Side-chain swaps in a nanobody against a Salmonella acetyltransferase

The target was L-methionine sulfoximine/L-methionine sulfone acetyltransferase from Salmonella typhimurium.

Target sequence: MTIRFADKADCAAITEIYNHAVLHTAAIWNDRTVDTDNRLAWYEARQLLGYPVLVSEENGVVTGYASFGDWRSFDGFRYTVEHSVYVHPAHQGKGLGRKLLSRLIDEARRCGKHVMVAGIESQNAASIRLHHSLGFTVTAQMPQVGVKFGRWLDLTFMQLQLDEHAAPDAC

Starting nanobody, numbered sequentially rather than by an antibody scheme: QLQLVESGGGLVQAGGSLRLSCTASGSAYVMGWFRQGPGKEREFVAVINVDTGSTYYVDSVKGRFTISRDNAKNTLYLQMNSLKSEDTAVYYCAAMKKSWGDFDYWGKGTRVTVSS

Predicted complex (target, then binder):
């Protein structure tokens, strides 16, 4: 099992993983599947923005992917990122989510980020436990802010402090 | 709500040129052009980082198409040169308003027809 930066050839596998999450889970609060050209455009946009896309791979098969971007758009949020991590359903339960997220945290530190935020559907106890195990703590709960499958969804925010700087922009 | 309005489509002879425009009602992180030819799936054409001006093009248009942006007018352009019949499509402007997000904002499209 290898974790590496994605390239454009990975976009077909990323599309499969994304569409499964759309159709069958509460991880993505969107109900429309996409084609590979959509994920290629997404991948290239991530590259242009300078944000990493990581994949996990086993025997030539992409088993998961992860990325992060700005949590909010105003410049004052420039040191805070939000991430997403997805594991192919046939490869869950092997610790891949933890390995992907651990490597993504390293990349956020390399980019000079101060806080990583995770937005997790509140009934996803496994994801919450995973994030706790990596040092994230719950910092907000927002009831009924989403909808999917005909029901209201609660959002749990967790965050991890990535460095110990007492103030931004210290020399 | 970000609104995108395309213009500049039309009929053009093969080998000719055409410039598409897309006026945006607000800001975005990345903007791009997609197209859908007759009986085909929608396909990605080009994207631009709004802040840096960095670009990416699919191989089939590289060297012939140029994506650009006028930040003062909040307008995205696609200069299409050396047009081929395969470039016949409805061209859509799209935007990624959130850096962690997706291309969620789309125009209604402008038609380009390339005749032999």
């Amino acid at each position: 099992m290898t974790i590496r930066f994605a390239d454009k050839a990975d976009c077909a596998a990323i599309t499969e993983i994304y569409n499964h999450a759309v159709l069958h889970t509460a991880a993505i609060w969107n109900d429309r599947t996409v084609d590979t050209d959509n994920r290629l455009a997404w991948y290239e946009a991530r590259q242009l923005l300078g944000y990493p896309v990581l994949v996990s791979e086993e025997n030539g098969v992409v088993t998961g992917y992860a990325s992060f971007g700005d949590w909010r758009s105003f410049d004052g949020f420039r040191y805070t990122v939000e991430h997403s991590v997805y594991v192919h359903p046939a490869h869950q339960g092997k610790g891949l989510g933890r390995k992907l997220l651990s490597r993504l945290i390293d990349e956020a530190r390399r980019c000079g980020k101060h806080v990583m935020v995770a937005g997790i559907e509140s009934q996803n106890a496994a994801s919450i436990r995973l994030h706790h195990s990596l040092g994230f703590t719950v910092t907000a709960q927002m009831p009924q802010v989403g909808v999917k499958f005909g029901r209201w969804l609660d959002l749990t925010f967790m965050q991890l402090q990535l460095d110990e700087h007492a103030a931004p922009d210290a020399c | 709500q970000l609104q995108l309005v395309e213009s500049g489509g039309g009929l053009v002879q093969a080998g000719g040129s055409l410039r598409l425009s897309c006026t945006a009602s607000g800001s975005a992180y990345v903007m791009g052009w997609f197209r859908q030819g007759p009986g085909k799936e929608r396909e990605f054409v080009a994207v631009i980082n709004v802040d840096t001006g960095s670009t990416y093009y699919v191989d089939s248009v590289k060297g012939r198409f140029t994506i650009s942006r006028d930040n003062a007018k909040n307008t995205l352009y696609l200069q299409m040169n050396s047009l081929k019949s395969e470039d016949t499509a409805v061209y859509y402007c799209a935007a990624m308003k959130k850096s962690w997000g997706d291309f969620d904002y789309w125009g209604k499209g402008t038609r380009v027809t390339v005749s032999s």

Every structure and binding outcome described here was computed, not measured.

Trial 1 made the swap Val30Phe in the starting design, the first parent. Binder Val30 had rested against Ala45 and Leu49 on a target helix. Predicted affinity was about the same, and the parent was kept. Phe30 retained both neighbours and also reached target Leu48, while other contacts shifted around it. The site appeared to have room for a ring without rewarding the extra surface.

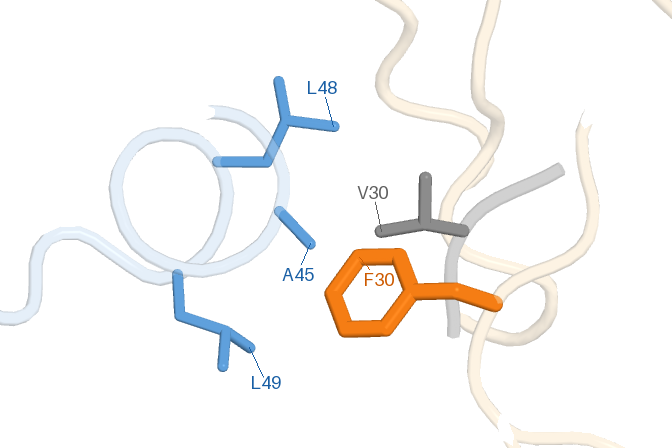
Val30Phe beside target Ala45, Leu48 and Leu49, with the old side chain in gray, the new one in orange and target residues in blue. Each close-up shows one of several predicted models, with close polar atoms joined by dashes; some don't hold up in repeat predictions, and the text doesn't count them.

Trial 2 tested Ser99His. Binder Ser99 had lain against target Asp70, hydrogen bonding to that residue's backbone and, through its own backbone, to target Arg46. Predicted affinity fell sharply, and the swap was dropped. The variant could not be placed reliably on the target. An imidazole ring was probably too bulky for a position so close to the target's main chain.

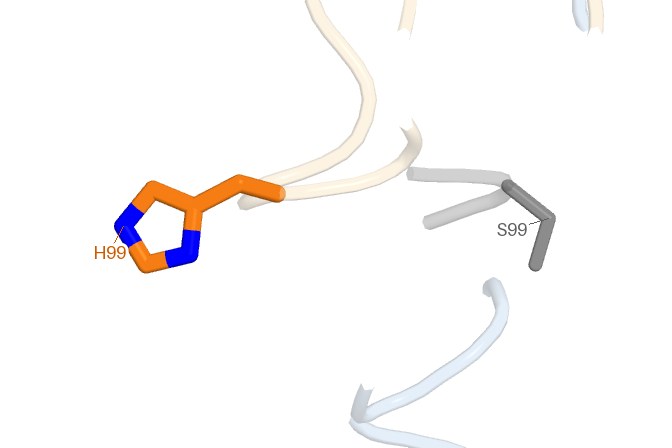
Ser99His, with the parent overlaid on the variant's pose.

Trial 3 combined Asn49Met, Ser54Trp and Thr55Met. Binder Asn49 had touched target Leu48 and hydrogen bonded to its backbone, whereas Ser54 and Thr55 only grazed that leucine. A large fall in predicted affinity left the parent in place. No dependable binding mode emerged. Methionine cannot reproduce the amide's hydrogen bond, and the other swaps added bulk, but their effects could not be separated here.

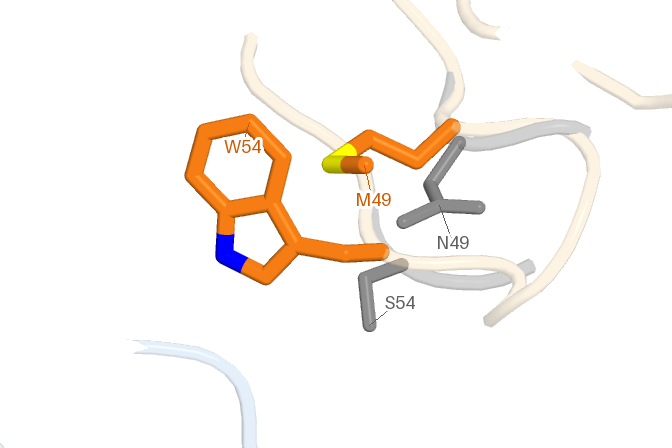
Asn49Met and Ser54Trp, with the parent superimposed on the new pose.

Trial 4 introduced Trp100Asn. The binder's tryptophan had leaned on target Gly69, Asp70 and Trp71, where a strand runs into a loop. Predicted affinity rose greatly, and this variant became the parent. Asn100 stayed against Gly69 and formed hydrogen bonds with target Arg46 and the backbones of Gly69 and Glu82, although binder Asp102 lost its bond to target Tyr18. A compact amide, able both to donate and to accept hydrogen bonds, likely suited these polar groups better than a large indole.

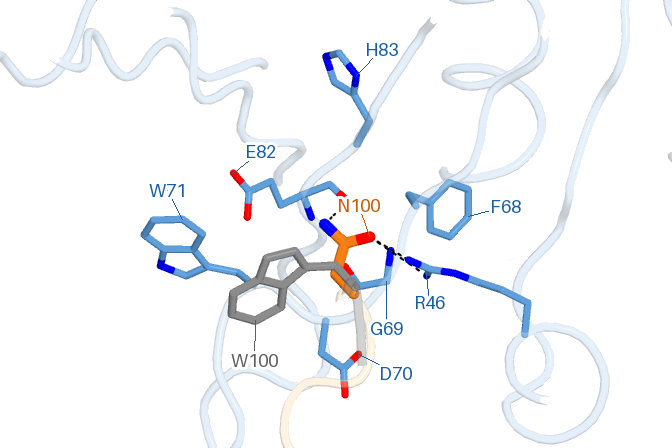
Trp100Asn among target Arg46, Phe68, Gly69, Asp70, Trp71, Glu82 and His83.

Trial 5 tried Phe103Val, at a binder ring that had covered Ala41 and Ala45 of the target helix. Predicted affinity fell steeply, so Phe103 stayed. The modelled complex was too uncertain to yield contacts. Alanines one turn apart leave a low hydrophobic patch on a helix, and valine was perhaps too short to fill the space above it.

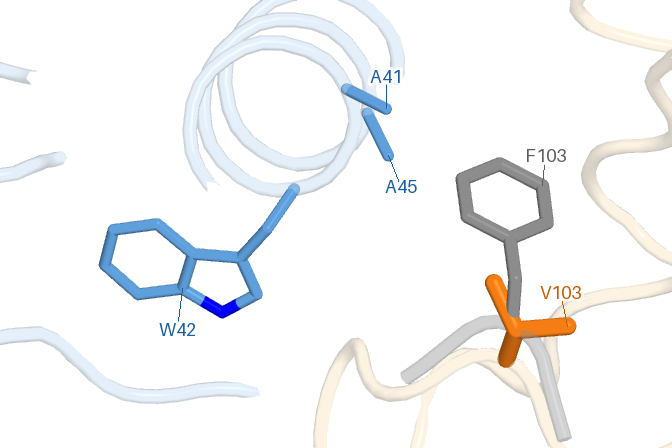
Phe103Val with target Ala41, Trp42 and Ala45.

Trial 6 made Ser54Trp alone, where the binder's serine had only brushed target Leu48. The result was a large fall in predicted affinity, and the parent stood. With no trustworthy pose, the cause remained unclear, though an indole may have crowded the interface edge or disturbed the binder's loop. This swap could have been enough to account for trial 3.

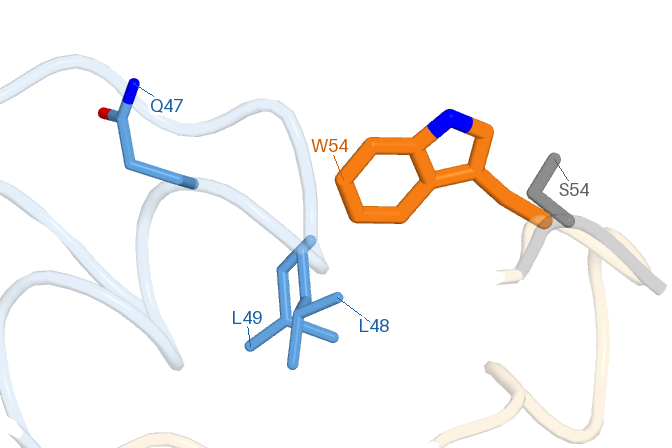
Ser54Trp near target Gln47, Leu48 and Leu49, with the parent overlaid on the new pose.

Trial 7 joined Met96Ile, Ser99Gly and Asn100Trp. In the parent, Met96 touched target Ala45, Ser99 bonded to target Arg46 and Asp70, and Asn100 bonded to target Arg46, Gly69 and Glu82. Predicted affinity fell, and none of the swaps was kept. Ile96 scarcely reached Ala45, and Gly99 held only its backbone bond to Arg46. Trp100 made backbone bonds to Arg46 and Asp70 and spread over target Arg46, Ser67, Phe68, Gly69, His83 and Ser84. Broader packing seemingly did not repay the lost side-chain hydrogen bonds, consistent with trial 4, but no single swap was isolated.

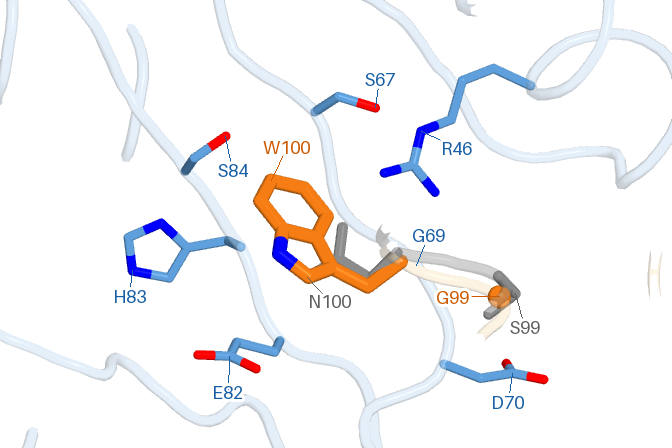
Asn100Trp and Ser99Gly with target Arg46, Ser67, Gly69, Asp70, Glu82, His83 and Ser84.

Trial 8 grouped Val30Phe, Ser99Trp and Phe103Ile. Binder Val30 and Phe103 had shared the target helix face bearing Ala41, Ala45 and Leu49, while Ser99 bridged target Arg46 and Asp70. Predicted affinity fell far below that of the parent, which was retained. The prediction settled on no clear arrangement. Since Val30Phe alone had been neutral, the added bulk at 99 and the missing ring at 103 were the likelier causes.

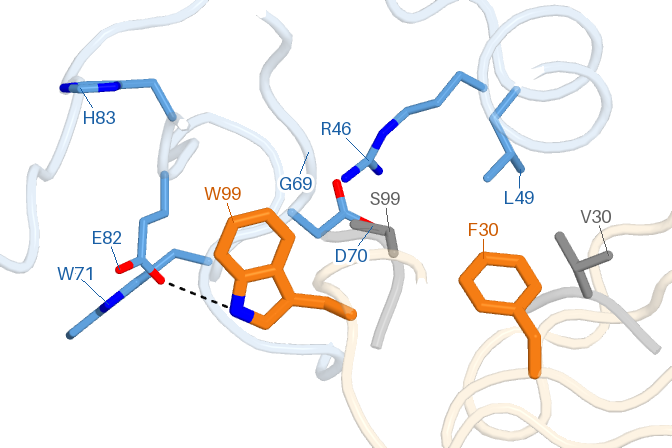
Ser99Trp and Val30Phe with target Arg46, Leu49, Gly69, Asp70, Trp71, Glu82 and His83.

Trial 9 tested Asn100Arg, replacing the binder amide that bonded to target Arg46 and the backbones of Gly69 and Glu82. Predicted affinity held roughly level, and Asn100 remained. Arg100 lay against Gly69 and Glu82, formed a salt bridge with the latter and bonded to Arg46 through its backbone. Elsewhere, binder Phe44 lost a backbone bond to target Asp37. One set of polar interactions had apparently substituted for another, so small size was not essential at 100.

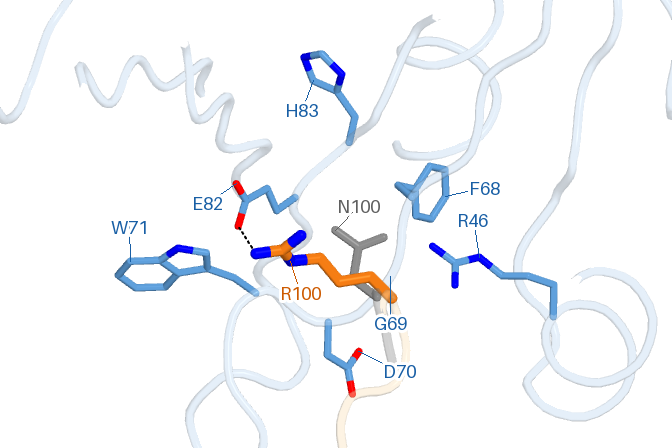
Asn100Arg among target Arg46, Phe68, Gly69, Asp70, Trp71, Glu82 and His83.

Trial 10 introduced Tyr56Arg, where the binder's tyrosine had rested on target Glu44. Predicted affinity fell heavily, and the swap was discarded. Arg56 nevertheless formed a salt bridge with Glu44 and touched target Gln47 and Leu48. Among other shifts, binder Val30 left target Ala45 and binder Tyr29 lost its bond to target Ser73. The new contacts did not explain so large a fall. Possibly a flexible charge pair, costly to strip of water, was a poor trade for a rigid ring.

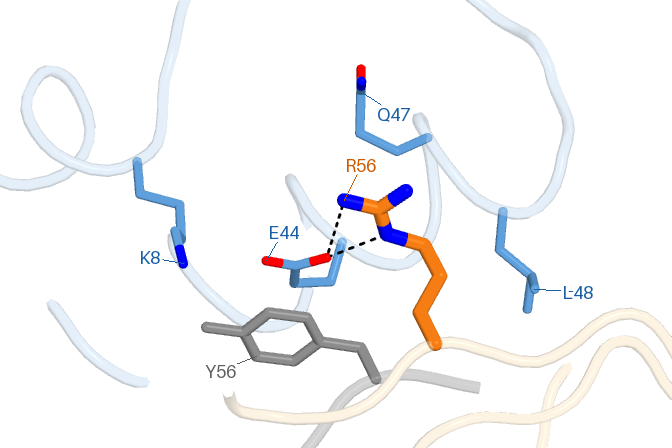
Tyr56Arg with target Lys8, Glu44, Gln47 and Leu48.

Trial 11 combined Asn49Leu, Ser54Thr and Asn100Ser. Binder Asn49 had bonded to the backbone of target Leu48, Ser54 had skimmed the same residue, and Asn100 had engaged target Arg46, Gly69 and Glu82. Predicted affinity fell by a wide margin, leaving the parent unchanged. No credible complex was obtained. Removing both hydrogen-bonding amides was a plausible cause, although the branched threonine could also have contributed.

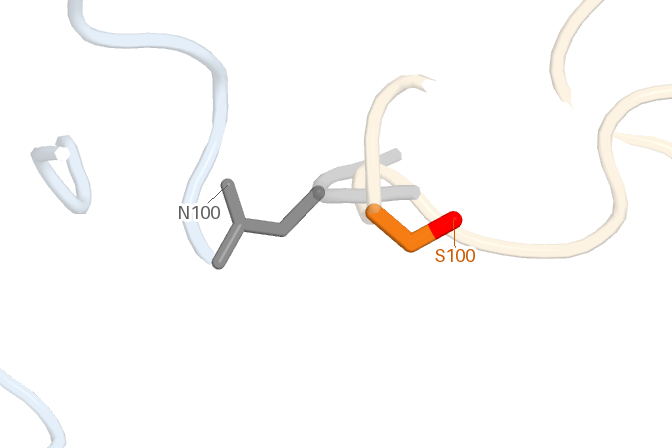
Asn100Ser, with the parent superimposed on the variant's pose.

Trial 12 combined Asp51Lys, Thr55Ser and Lys98Gln. Binder Asp51 and Lys98 had made no consistent contact with the target, and Thr55 had just reached target Leu48. Predicted affinity rose, and all three swaps passed into the new parent. Lys51 and Gln98 likewise lacked stable partners, Ser55 stayed at the fringe of Leu48, and binder Tyr29 gained packing against target Asp70. The contacts offered little explanation, leaving an indirect effect on loop shape or charge distribution as a possibility.

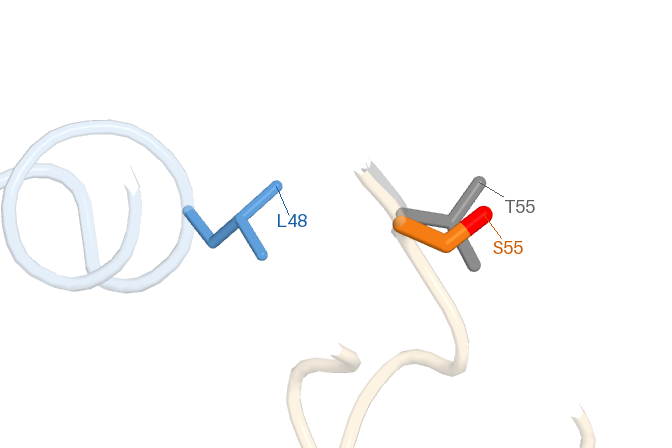
Thr55Ser beside target Leu48.

Trial 13 applied Ser55Thr, undoing one of those swaps at a binder position in glancing contact with target Leu48. Predicted affinity hardly moved, so Ser55 was carried on. Thr55 was equally peripheral, while binder Asn100 gained a bond to the backbone of target Asp70 and binder Phe44 lost its packing on target Asp37. The preceding rise therefore probably came from Asp51Lys, Lys98Gln or both.

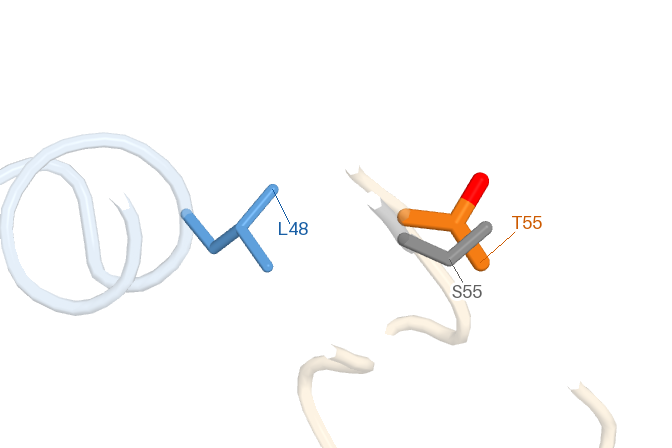
Ser55Thr beside target Leu48.

Trial 14 made the swap Tyr29Val. The binder's tyrosine had touched target Leu49, Asp70 and Ser73, with hydrogen bonds to Asp70 and the Ser73 backbone. Predicted affinity rose, making this variant the parent. Val29 kept only the contact with Leu49, but binder Ser99 gained a hydrogen bond to Asp70, and binder Asn100 settled against Asp70 and bonded to its backbone. The smaller side chain may have let that neighbouring loop sit better while preserving a hydrophobic contact.

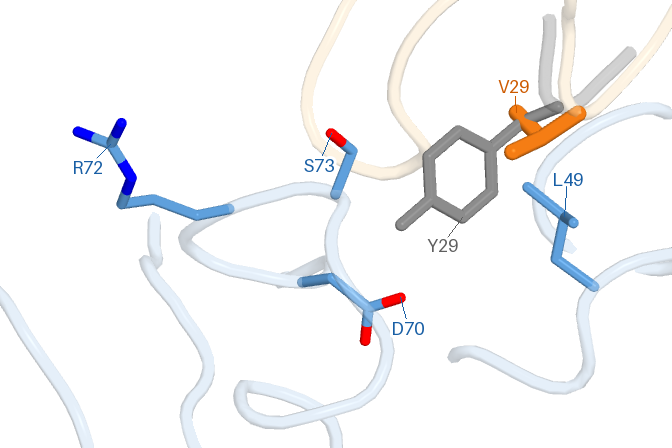
Tyr29Val with target Leu49, Asp70, Arg72 and Ser73.

Trial 15 tried Val29Phe, where the binder's valine had touched only target Leu49. Predicted affinity fell, and Val29 was retained. Phe29 lay against target Ser73 instead. Binder Ser99 lost its bonds to target Arg46 and the Asp70 backbone, and binder Asn100 lost its bond to target Glu82. Together with the tyrosine result, this suggested that a ring at 29 interfered with the polar contacts of the adjacent loop.

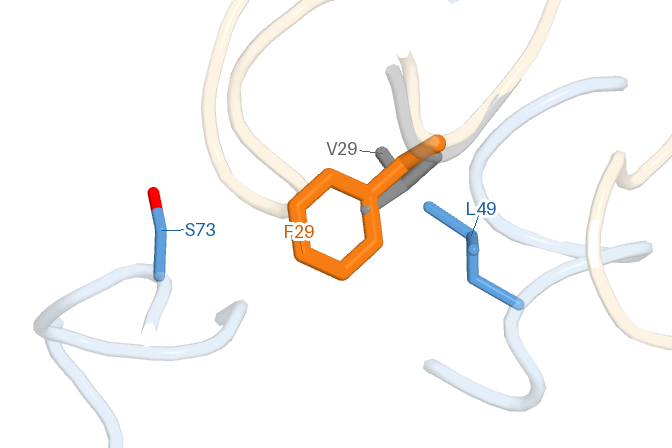
Val29Phe with target Leu49 and Ser73.

Trial 16 tested Met96Ile alone, at a binder methionine that had rested on target Ala45. There was no appreciable change in predicted affinity, and the parent was kept. Ile96 made only faint contact with Ala45, the bonds of binder residues 99 and 100 rearranged, and binder Lys51 gained a salt bridge to target Asp75. Either the methionine's packing mattered little or these shifts offset it, which pointed to the other swaps as the likelier trouble in trial 7.

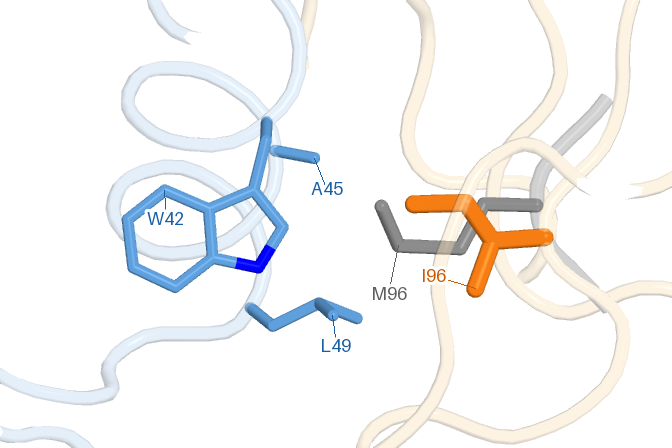
Met96Ile with target Trp42, Ala45 and Leu49.

Trial 17 introduced Ser99Ile. Binder Ser99 had touched target Tyr51 and hydrogen bonded to target Arg46 and to both the side chain and backbone of Asp70. Predicted affinity fell sharply, so serine stayed. Ile99 preserved the backbone bond to Arg46 and pressed against target Leu49, Tyr51, Gly69 and Asp70, but neither it nor binder Asn100 bonded to Asp70. Covering an aspartate with hydrocarbon while removing its hydroxyl partner probably cost more than the packing returned.

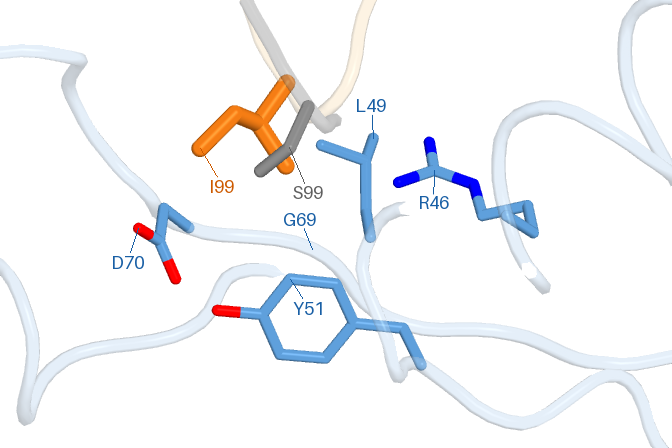
Ser99Ile among target Arg46, Leu49, Tyr51, Gly69 and Asp70.

The best design overall came from trial 14 and carried Tyr29Val, Asp51Lys, Thr55Ser, Lys98Gln and Trp100Asn. Its predicted affinity was far above that of the start, and its interface was modelled with confidence.

Final sequence: QLQLVESGGGLVQAGGSLRLSCTASGSAVVMGWFRQGPGKEREFVAVINVKTGSSYYVDSVKGRFTISRDNAKNTLYLQMNSLKSEDTAVYYCAAMKQSNGDFDYWGKGTRVTVSS

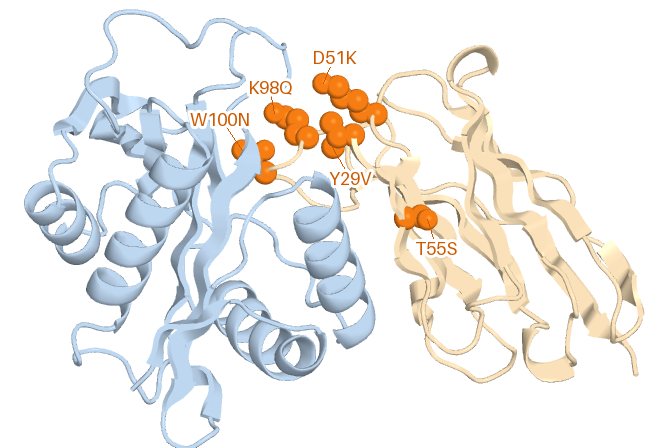
The whole final complex, with the target in pale blue, the binder in pale orange and side chains that differ from the start as orange spheres.

The predictions favored a binder that covered the target helix from Asp37 to Leu49 with aromatic and aliphatic side chains. Binder Phe103 lay over target Ala41 and Ala45 and binder Tyr56 over target Glu44, and replacing either ring was costly. Binder position 30 accepted valine or phenylalanine, and 96 accepted methionine or isoleucine. Binder Phe34, Phe44 and Val47 completed this surface, supported by the Asn49 bond to target Leu48 and by salt bridges from binder Asp59 and Asp102 to target Lys8 and Arg39, respectively. None of these was tested alone.

Around target Arg46, Gly69, Asp70 and Glu82, the predictions favored polar partners: a small hydroxyl at binder position 99 and asparagine or arginine at 100, with a compact valine nearby at 29. Lys51 and Gln98 were best kept together, since their contributions were never separated. The changes to avoid were rings at 29, tryptophan at 54 or 100, larger side chains at 99, arginine at 56 and a small aliphatic residue at 103. Touching more of the target did not by itself raise predicted affinity, least of all when hydrogen bonds were given up in exchange.